The target was RimI from Alkalimonas, an acetylase of ribosomal protein S18. The binding site spanned a helical surface, rich in glutamine and leucine, and a neighbouring patch of strands and loops.

Target sequence: MVILSMLTASALNFHLTLPGLAVRQATEADQEFLLALYAATRQDLQQLQLPPAQAEHLITMQYQAQYSGYRQQYPKACSLIIEYANCGIGRILLDTANTNIRLIDIALLPDHRRQGYARACIRALQDFAVQRNKPVQLSVYQDNIAAHTLYLELGFSPIQSSPPFLSLCWLPTATGGL

The starting design was a 68-residue minibinder with two helices.

Starting sequence: KKKKKKKKKKKKIKLLLKVLYNFFLEIFKNIIFEDDEEFKKKLLDNNLDYMEDYAKFVEEIIEEVIKE

Predicted structure:
């Protein structure tokens, strides 16, 4: 698991062309960052303005459920910290062990969204997938219009609908990247 | 005053139920596309305790809101 994540990070970094943007293997030292990243995605909890202890408990339970669920479903998944200028700004979670590459999750801190970073990471993932001749698959909420639009712009196509989720797939070209 | 406080309680309870719904969506988002029904059931069964614990905690918060 550790070696596979390191090799995947190295391969993705080869394809990342945005200066200052890199990925690295997540370690146990990143758990506080990953919890904070998860908390930053939960605007529904922020709207409640709960007492800090209650909010922290709900966020922790939600994060642990996500973490446990991903480990059960994708035990070989690679967790990679997205960095800009050597600072953690997000996380990409990939399962590369099967006939398809699955983009399980990609998240950025709010201040680092809409700057092309997610697009650059997904483009690098697509180049990685071409080299391995594997499709890339993912699920997205129907209501997440921005992510859905981005994936369509990058050439992903719908393959299945189970509301409120859509499954998308991207097929690498056979001609080696042209 | 009393109507305004009751309306605030109802809105807060609705938001809490949405938080619970979004938690269930988080669990289901990858599971629902599994083709193997036996594996899908196993994934759901493994999450039942978390779902119950989370729901009970949300219910406790709702009970506190009702008492306010």
């Amino acid at each position: 698991m550790v070696i596979l994540s390191m090799l995947t990070a190295s391969a993705l970094n080869f394809h990342l062309t945005l200066p200052g943007l890199a990925v690295r293997q997540a370690t146990e030292a990143d758990q506080e960052f990953l919890l904070a990243l998860y908390a930053a995605t939960r605007q529904d909890l922020q709207q409640l303005q709960l007492p800090p202890a209650q909010a922290e408990h709900l966020i922790t339970m939600q994060y642990q459920a996500q973490y446990s669920g991903y480990r059960q479903q994708y035990p070989k998944a690679c967790s990679l910290i997205i960095e800009y200028a050597n600072c953690g700004i997000g996380r990409i979670l990939l399962d590369t062990a099967n006939t398809n590459i699955r983009l399980i999750d990609i998240a950025l801190l709010p201040d680092h969204r809409r700057q092309g970073y997610a697009r650059a990471c997904i483009r690098a993932l697509q180049d990685f997938a071409v080299q391995r001749n594997k499709p890339v698959q993912l699920s997205v909420y129907q209501d997440n219009i921005a992510a859905h639009t981005l994936y369509l712009e990058l050439g992903f196509s719908p393959i299945q609908s189970s509301p409120p989720f859509l499954s998308l797939c991207w097929l690498p070209t056979a001609t080696g990247g042209l | 005053k009393k109507k305004k406080k009751k309306k605030k309680k109802k809105k807060k309870i609705k938001l809490l139920l949405k938080v619970l719904y979004n938690f269930f969506l988080e669990i289901f988002k990858n599971i629902i596309f599994e083709d193997d029904e036996e594996f899908k059931k196993k994934l759901l069964d493994n999450n039942l305790d978390y779902m119950e614990d989370y729901a009970k905690f949300v219910e406790e918060i709702i009970e506190e809101v009702i008492k306010e």

All structures and effects described here were computed, and none came from a binding measurement. Each candidate was made by mutating the current lead, initially the starting design, and was compared with it.

## Candidate 1: position 30

The first mutation was p.Asn30Met, in helix 1. Asn30 had packed against target Tyr74 and made a backbone hydrogen bond to Gln73. Predicted binding was essentially unchanged, so the lead stayed. Methionine kept that bond and lay against target Gly69 and Tyr70, while binder Lys29 lost Tyr70, suggesting an even exchange.

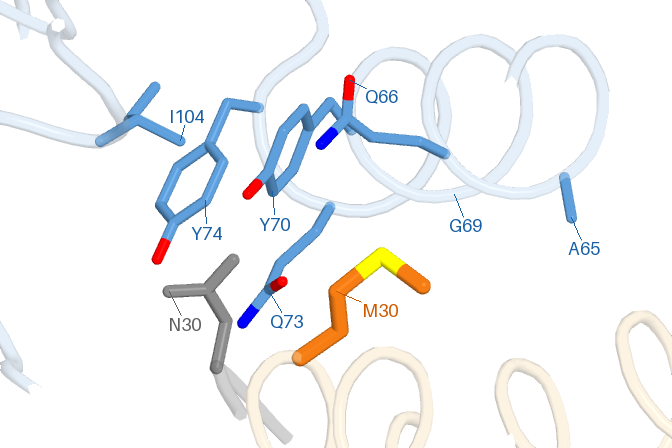
The p.Asn30Met site near target Gly69, Tyr70, Gln73 and Tyr74, with the old side chain gray, the new one orange and target residues blue. Dashes in these pictures mark polar contacts in a single prediction; a bond that most other predictions lack is treated as absent in the text.

## Candidate 2: positions 19 and 29

In p.Val19Lys + p.Lys29Met, the valine had touched target Asp44 and Leu45. The lysine had hydrogen-bonded to target Tyr70 and packed against it, Tyr141 and Phe165. The pair was predicted to weaken binding greatly and was dropped. No reliable pose emerged, so any explanation is tentative, although a charge beside target Leu45 may have been costly.

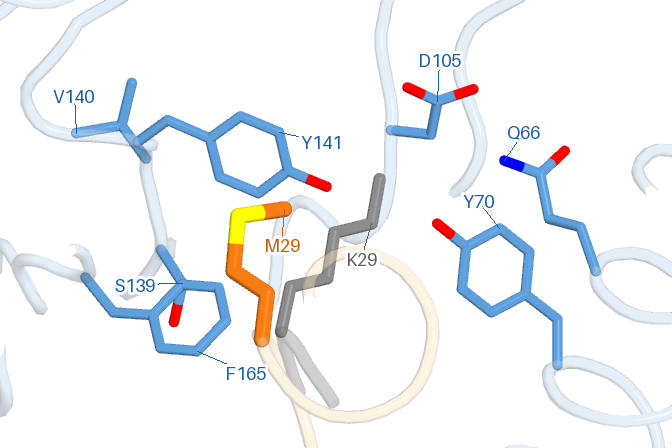
The p.Lys29Met site with target Tyr70, Tyr141 and Phe165.

## Candidate 3: positions 31 and 50

Next came p.Ile31Asn + p.Tyr50Asn. Ile31 had only grazed target Gln73, while Tyr50, in helix 2, had rested on target Ala65. Weaker binding was predicted, and the lead stood. Both asparagines made only faint contact, and binder Lys29 lost target Tyr70. Small polar side chains probably supplied less packing and helix stability.

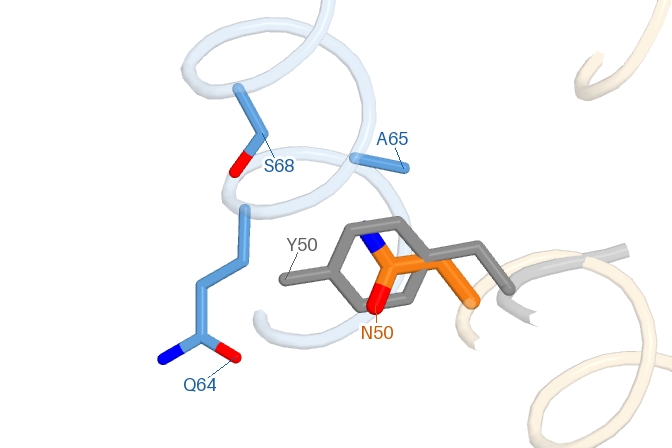
The p.Tyr50Asn site with target Gln64, Ala65 and Ser68.

## Candidate 4: positions 28 and 34

Before p.Phe28Val + p.Glu34Tyr, Phe28 had brushed target Phe165, and Glu34, in the binder's loop, had hydrogen-bonded to target Gln73. The pair left predicted binding about the same and was not kept. Valine packed against Phe165, but tyrosine lost the hydrogen bond, so the effects may have cancelled.

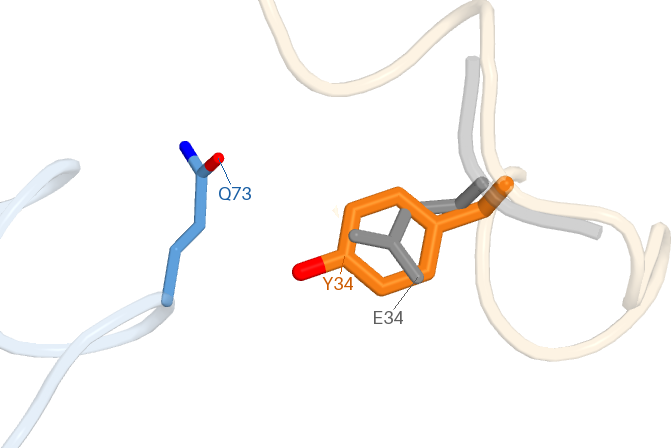
The p.Glu34Tyr site beside target Gln73.

## Candidate 5: positions 33 and 57

This candidate carried p.Phe33Leu + p.Phe57Tyr. Phe33 had covered target Ser139, Gln160, Ser162, Phe165, Leu166 and Ser167, and Phe57 had lain against target Gln54, His57 and Leu58. The pair was predicted to strengthen binding and became the current lead.

Leucine touched the strands only lightly, tyrosine kept the same partners, and binder Glu26 gained a hydrogen bond to target Tyr38. That bond, or a hydroxyl in partly polar surroundings, might have helped, but this comparison could not separate the mutations.

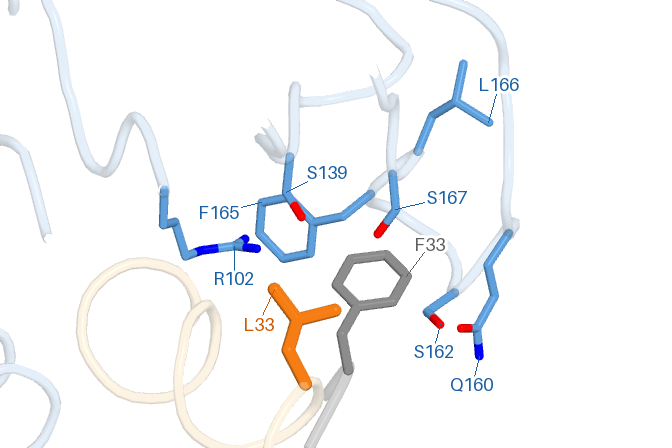
The p.Phe33Leu site with target Arg102, Ser139, Ser162, Phe165 and Ser167.

## Candidate 6: positions 25 and 29

With p.Leu25Phe + p.Lys29Phe, two rings entered helix 1. Leu25 had contacted target Tyr141, Pro164 and Phe165, and Lys29 had engaged target Tyr70 and Phe165. Predicted binding weakened sharply, and the pair was discarded. Phe25 kept only Pro164, while Phe29 met Ser162 and Phe165 but lost Tyr70. Binder Glu26 also lost its hydrogen bonds to target Tyr38 and Gln66, suggesting that the bulky rings had shifted the helix.

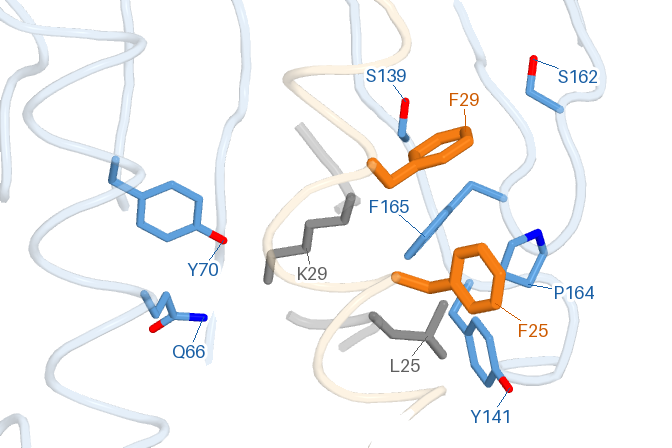
The p.Leu25Phe + p.Lys29Phe sites with target Tyr70, Tyr141, Ser162, Pro164 and Phe165.

## Candidate 7: positions 22 and 64

The mutations p.Asn22Tyr + p.Glu64Thr replaced residues hydrogen-bonded to target Asp44 and Gln54, respectively. They were predicted to weaken binding and were set aside. Both bonds disappeared, probably because tyrosine was too bulky and threonine too short to make them.

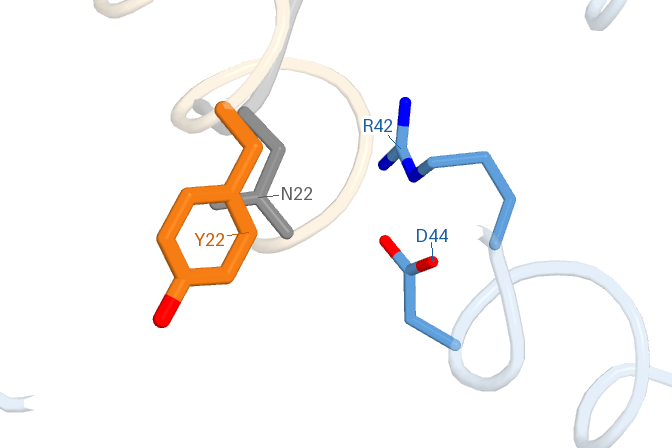
The p.Asn22Tyr site with target Arg42 and Asp44.

## Candidate 8: position 33

The reversion p.Leu33Phe replaced a leucine in light contact with target Arg102, Ser139, Ser162 and Ser167. The prediction was for weaker binding, so leucine stayed. The ring found no steady partner, and binder Glu26 and Glu34 lost hydrogen bonds to target Tyr38 and Gln73. In this background, leucine apparently allowed better seating.

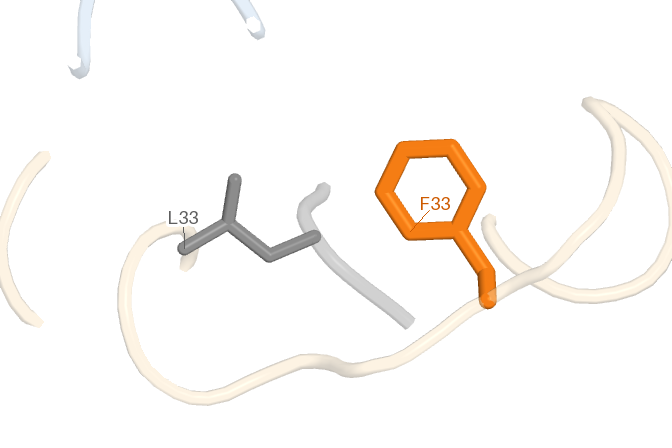
The p.Leu33Phe site, with the earlier binder overlaid on the new pose and no target residue near enough to draw.

## Candidate 9: positions 39 and 64

In helix 2, p.Phe39Leu + p.Glu64Gln altered a residue packed against target Gln73 and one hydrogen-bonded to target Gln54. Together they were predicted to strengthen binding, and both entered the lead.

Both contacts survived. Binder Val19 reached target Leu48, and Glu26 gained packing against target Tyr38 and a salt bridge to Arg42, although Lys29 lost its bond to target Tyr70. A small repositioning may explain the gain, which could not be assigned to either mutation.

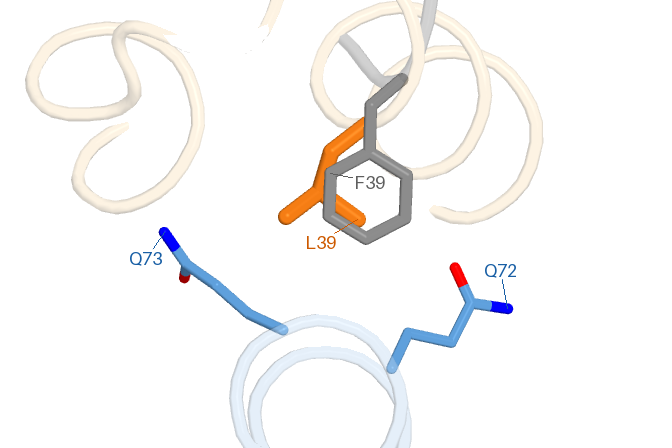
The p.Phe39Leu site with target Gln72 and Gln73.

## Candidate 10: position 33

The mutation p.Leu33Phe was made again, now in a lead where leucine packed against target Ser139. This time it was predicted to strengthen binding and was retained. The ring spread across target Ser139, Gln160, Ser161, Ser162 and Phe165 through Ser167, and binder Lys29 gained a backbone hydrogen bond to Ser139. The intervening mutations had probably allowed a pose in which the flat ring could settle onto the strands.

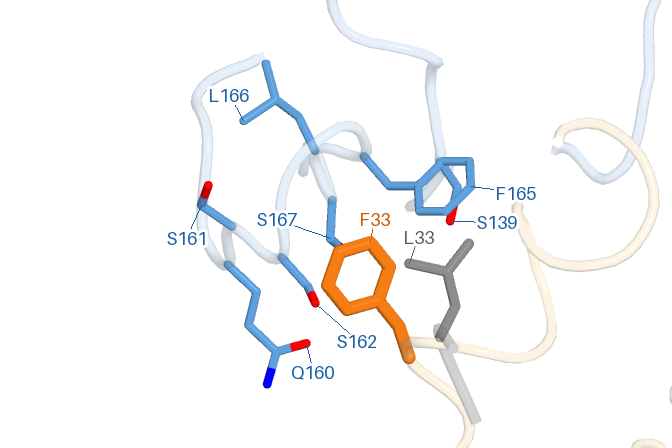
The p.Leu33Phe site with target Ser139, Gln160, Ser161, Ser162, Phe165, Leu166 and Ser167.

## Candidate 11: positions 47 and 58

The pair p.Asn47Leu + p.Val58Ile changed residues that had just skimmed target Ala65 and Leu58, respectively. Little change in binding was predicted, and the lead remained. Leu47 found no lasting contact. Ile58 packed against target Leu58 while binder Ile61 lost it, apparently trading one contact for another.

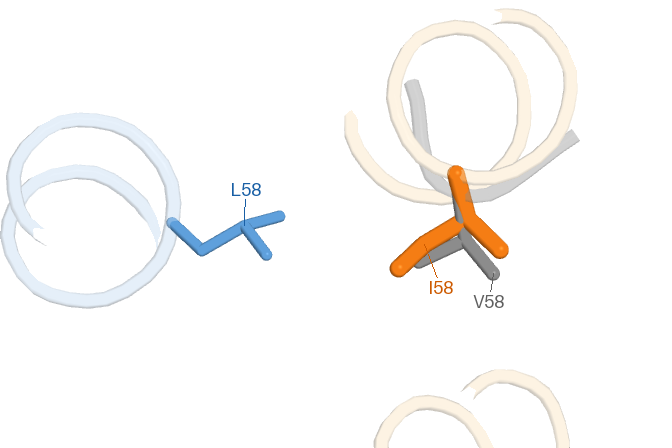
The p.Val58Ile site beside target Leu58.

## Candidate 12: position 54

In p.Tyr54Trp, the binder's tyrosine had packed against target Leu58, Met61 and Gln62 and hydrogen-bonded to Gln62. The mutation was predicted to weaken binding and was not adopted. Tryptophan kept all these interactions, so the contacts did not explain the loss.

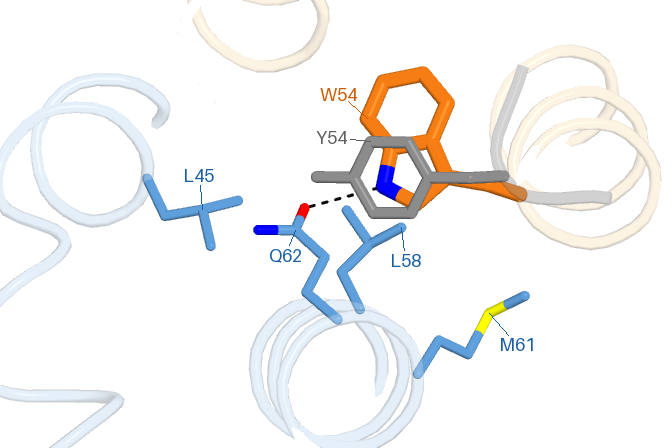
The p.Tyr54Trp site with target Leu45, Leu58, Met61 and Gln62.

## Candidate 13: position 16

The mutation p.Leu16Glu replaced a helix 1 leucine resting on target Leu48. A large weakening of binding was predicted, and leucine was kept. Glutamate still touched Leu48, which probably forced its carboxylate to shed water against a nonpolar surface that offered no compensation.

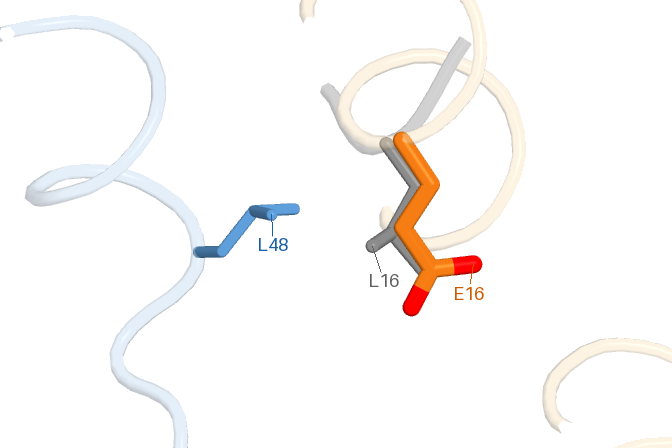
The p.Leu16Glu site beside target Leu48.

## Candidate 14: positions 26 and 57

Before p.Glu26Leu + p.Tyr57Ile, Glu26 had hydrogen-bonded to target Tyr38 and Gln66 and formed a salt bridge with Arg42. Tyr57 had covered target Gln54, His57 and Leu58. The pair was predicted to weaken binding, leaving the lead in place. Leucine packed against Tyr38 and Arg42 without polar bonds, and isoleucine touched only target His57 and Met61. Either loss could have been responsible.

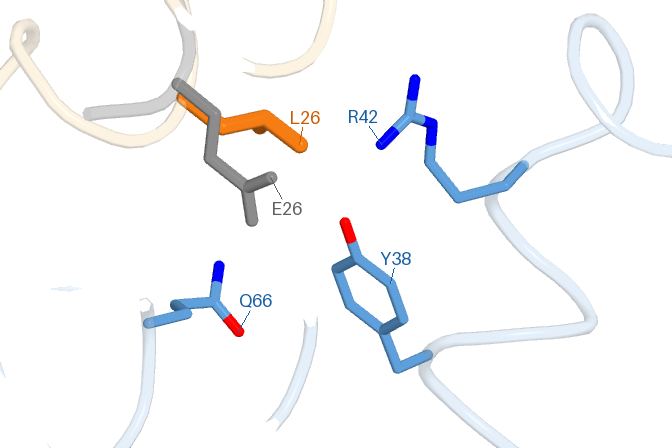
The p.Glu26Leu site with target Tyr38, Arg42 and Gln66.

## Candidate 15: positions 25 and 43

In p.Leu25Val + p.Leu43Arg, Leu25 had contacted target Tyr141 and Phe165, and Leu43 had contacted target Gln72 and Gln73. Binding was predicted to weaken greatly, and neither mutation was kept. Both replacements held those partners, with valine adding target Pro164, but binder Glu26 lost target Tyr38 and Arg42. Valine's poorer helix propensity or arginine's charge may have disturbed the fit.

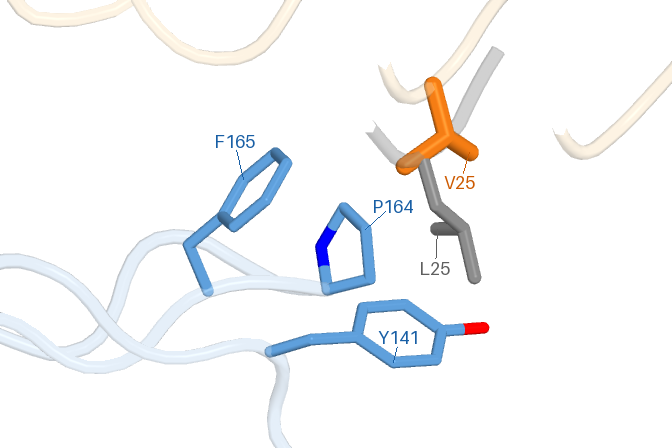
The p.Leu25Val site with target Tyr141, Pro164 and Phe165.

## The final design and the target's preferences

Candidate 10 was the best overall. It differed from the start by p.Phe39Leu + p.Phe57Tyr + p.Glu64Gln, with Phe33 restored. It was predicted to bind far more strongly, and its interface was modelled with confidence.

Final sequence: KKKKKKKKKKKKIKLLLKVLYNFFLEIFKNIIFEDDEELKKKLLDNNLDYMEDYAKYVEEIIEQVIKE

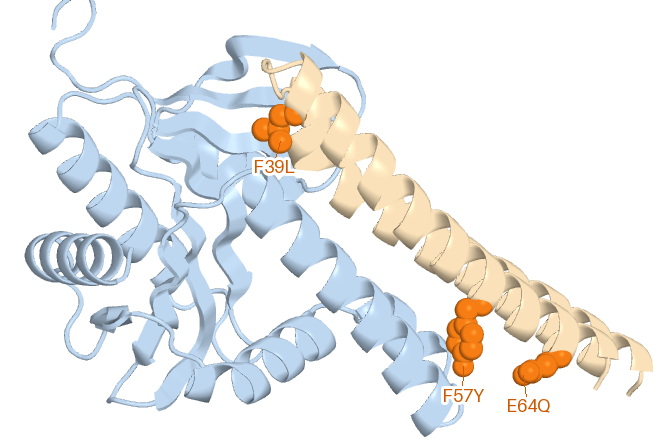
The final complex, with the target pale blue, the binder pale orange and side chains differing from the start as orange spheres.

Along helix 1, the predictions favored nonpolar Leu15, Leu16 and Val19 over target Leu48, and Leu25 against target Tyr141 and Phe165. Between these patches, they favored polar partners: Asn22 for target Asp44, and Glu26 for target Tyr38, Arg42 and Gln66. Phe33 suited the target's strands, but outperformed leucine only once Leu39 and Gln64 were present.

Along helix 2, the favored design placed Leu39 and Leu43 against target Gln73, tyrosines 50, 54 and 57 along the target's helical face, and Gln64 within hydrogen-bonding reach of target Gln54.

The clearest things to avoid, by prediction, were glutamate at binder position 16 and tryptophan at 54. Paired mutations also argued, less directly, against replacing Leu25 or Lys29, shrinking Tyr50, placing charge at 19 or 43, and removing the polar bonds at 22, 26 and 64.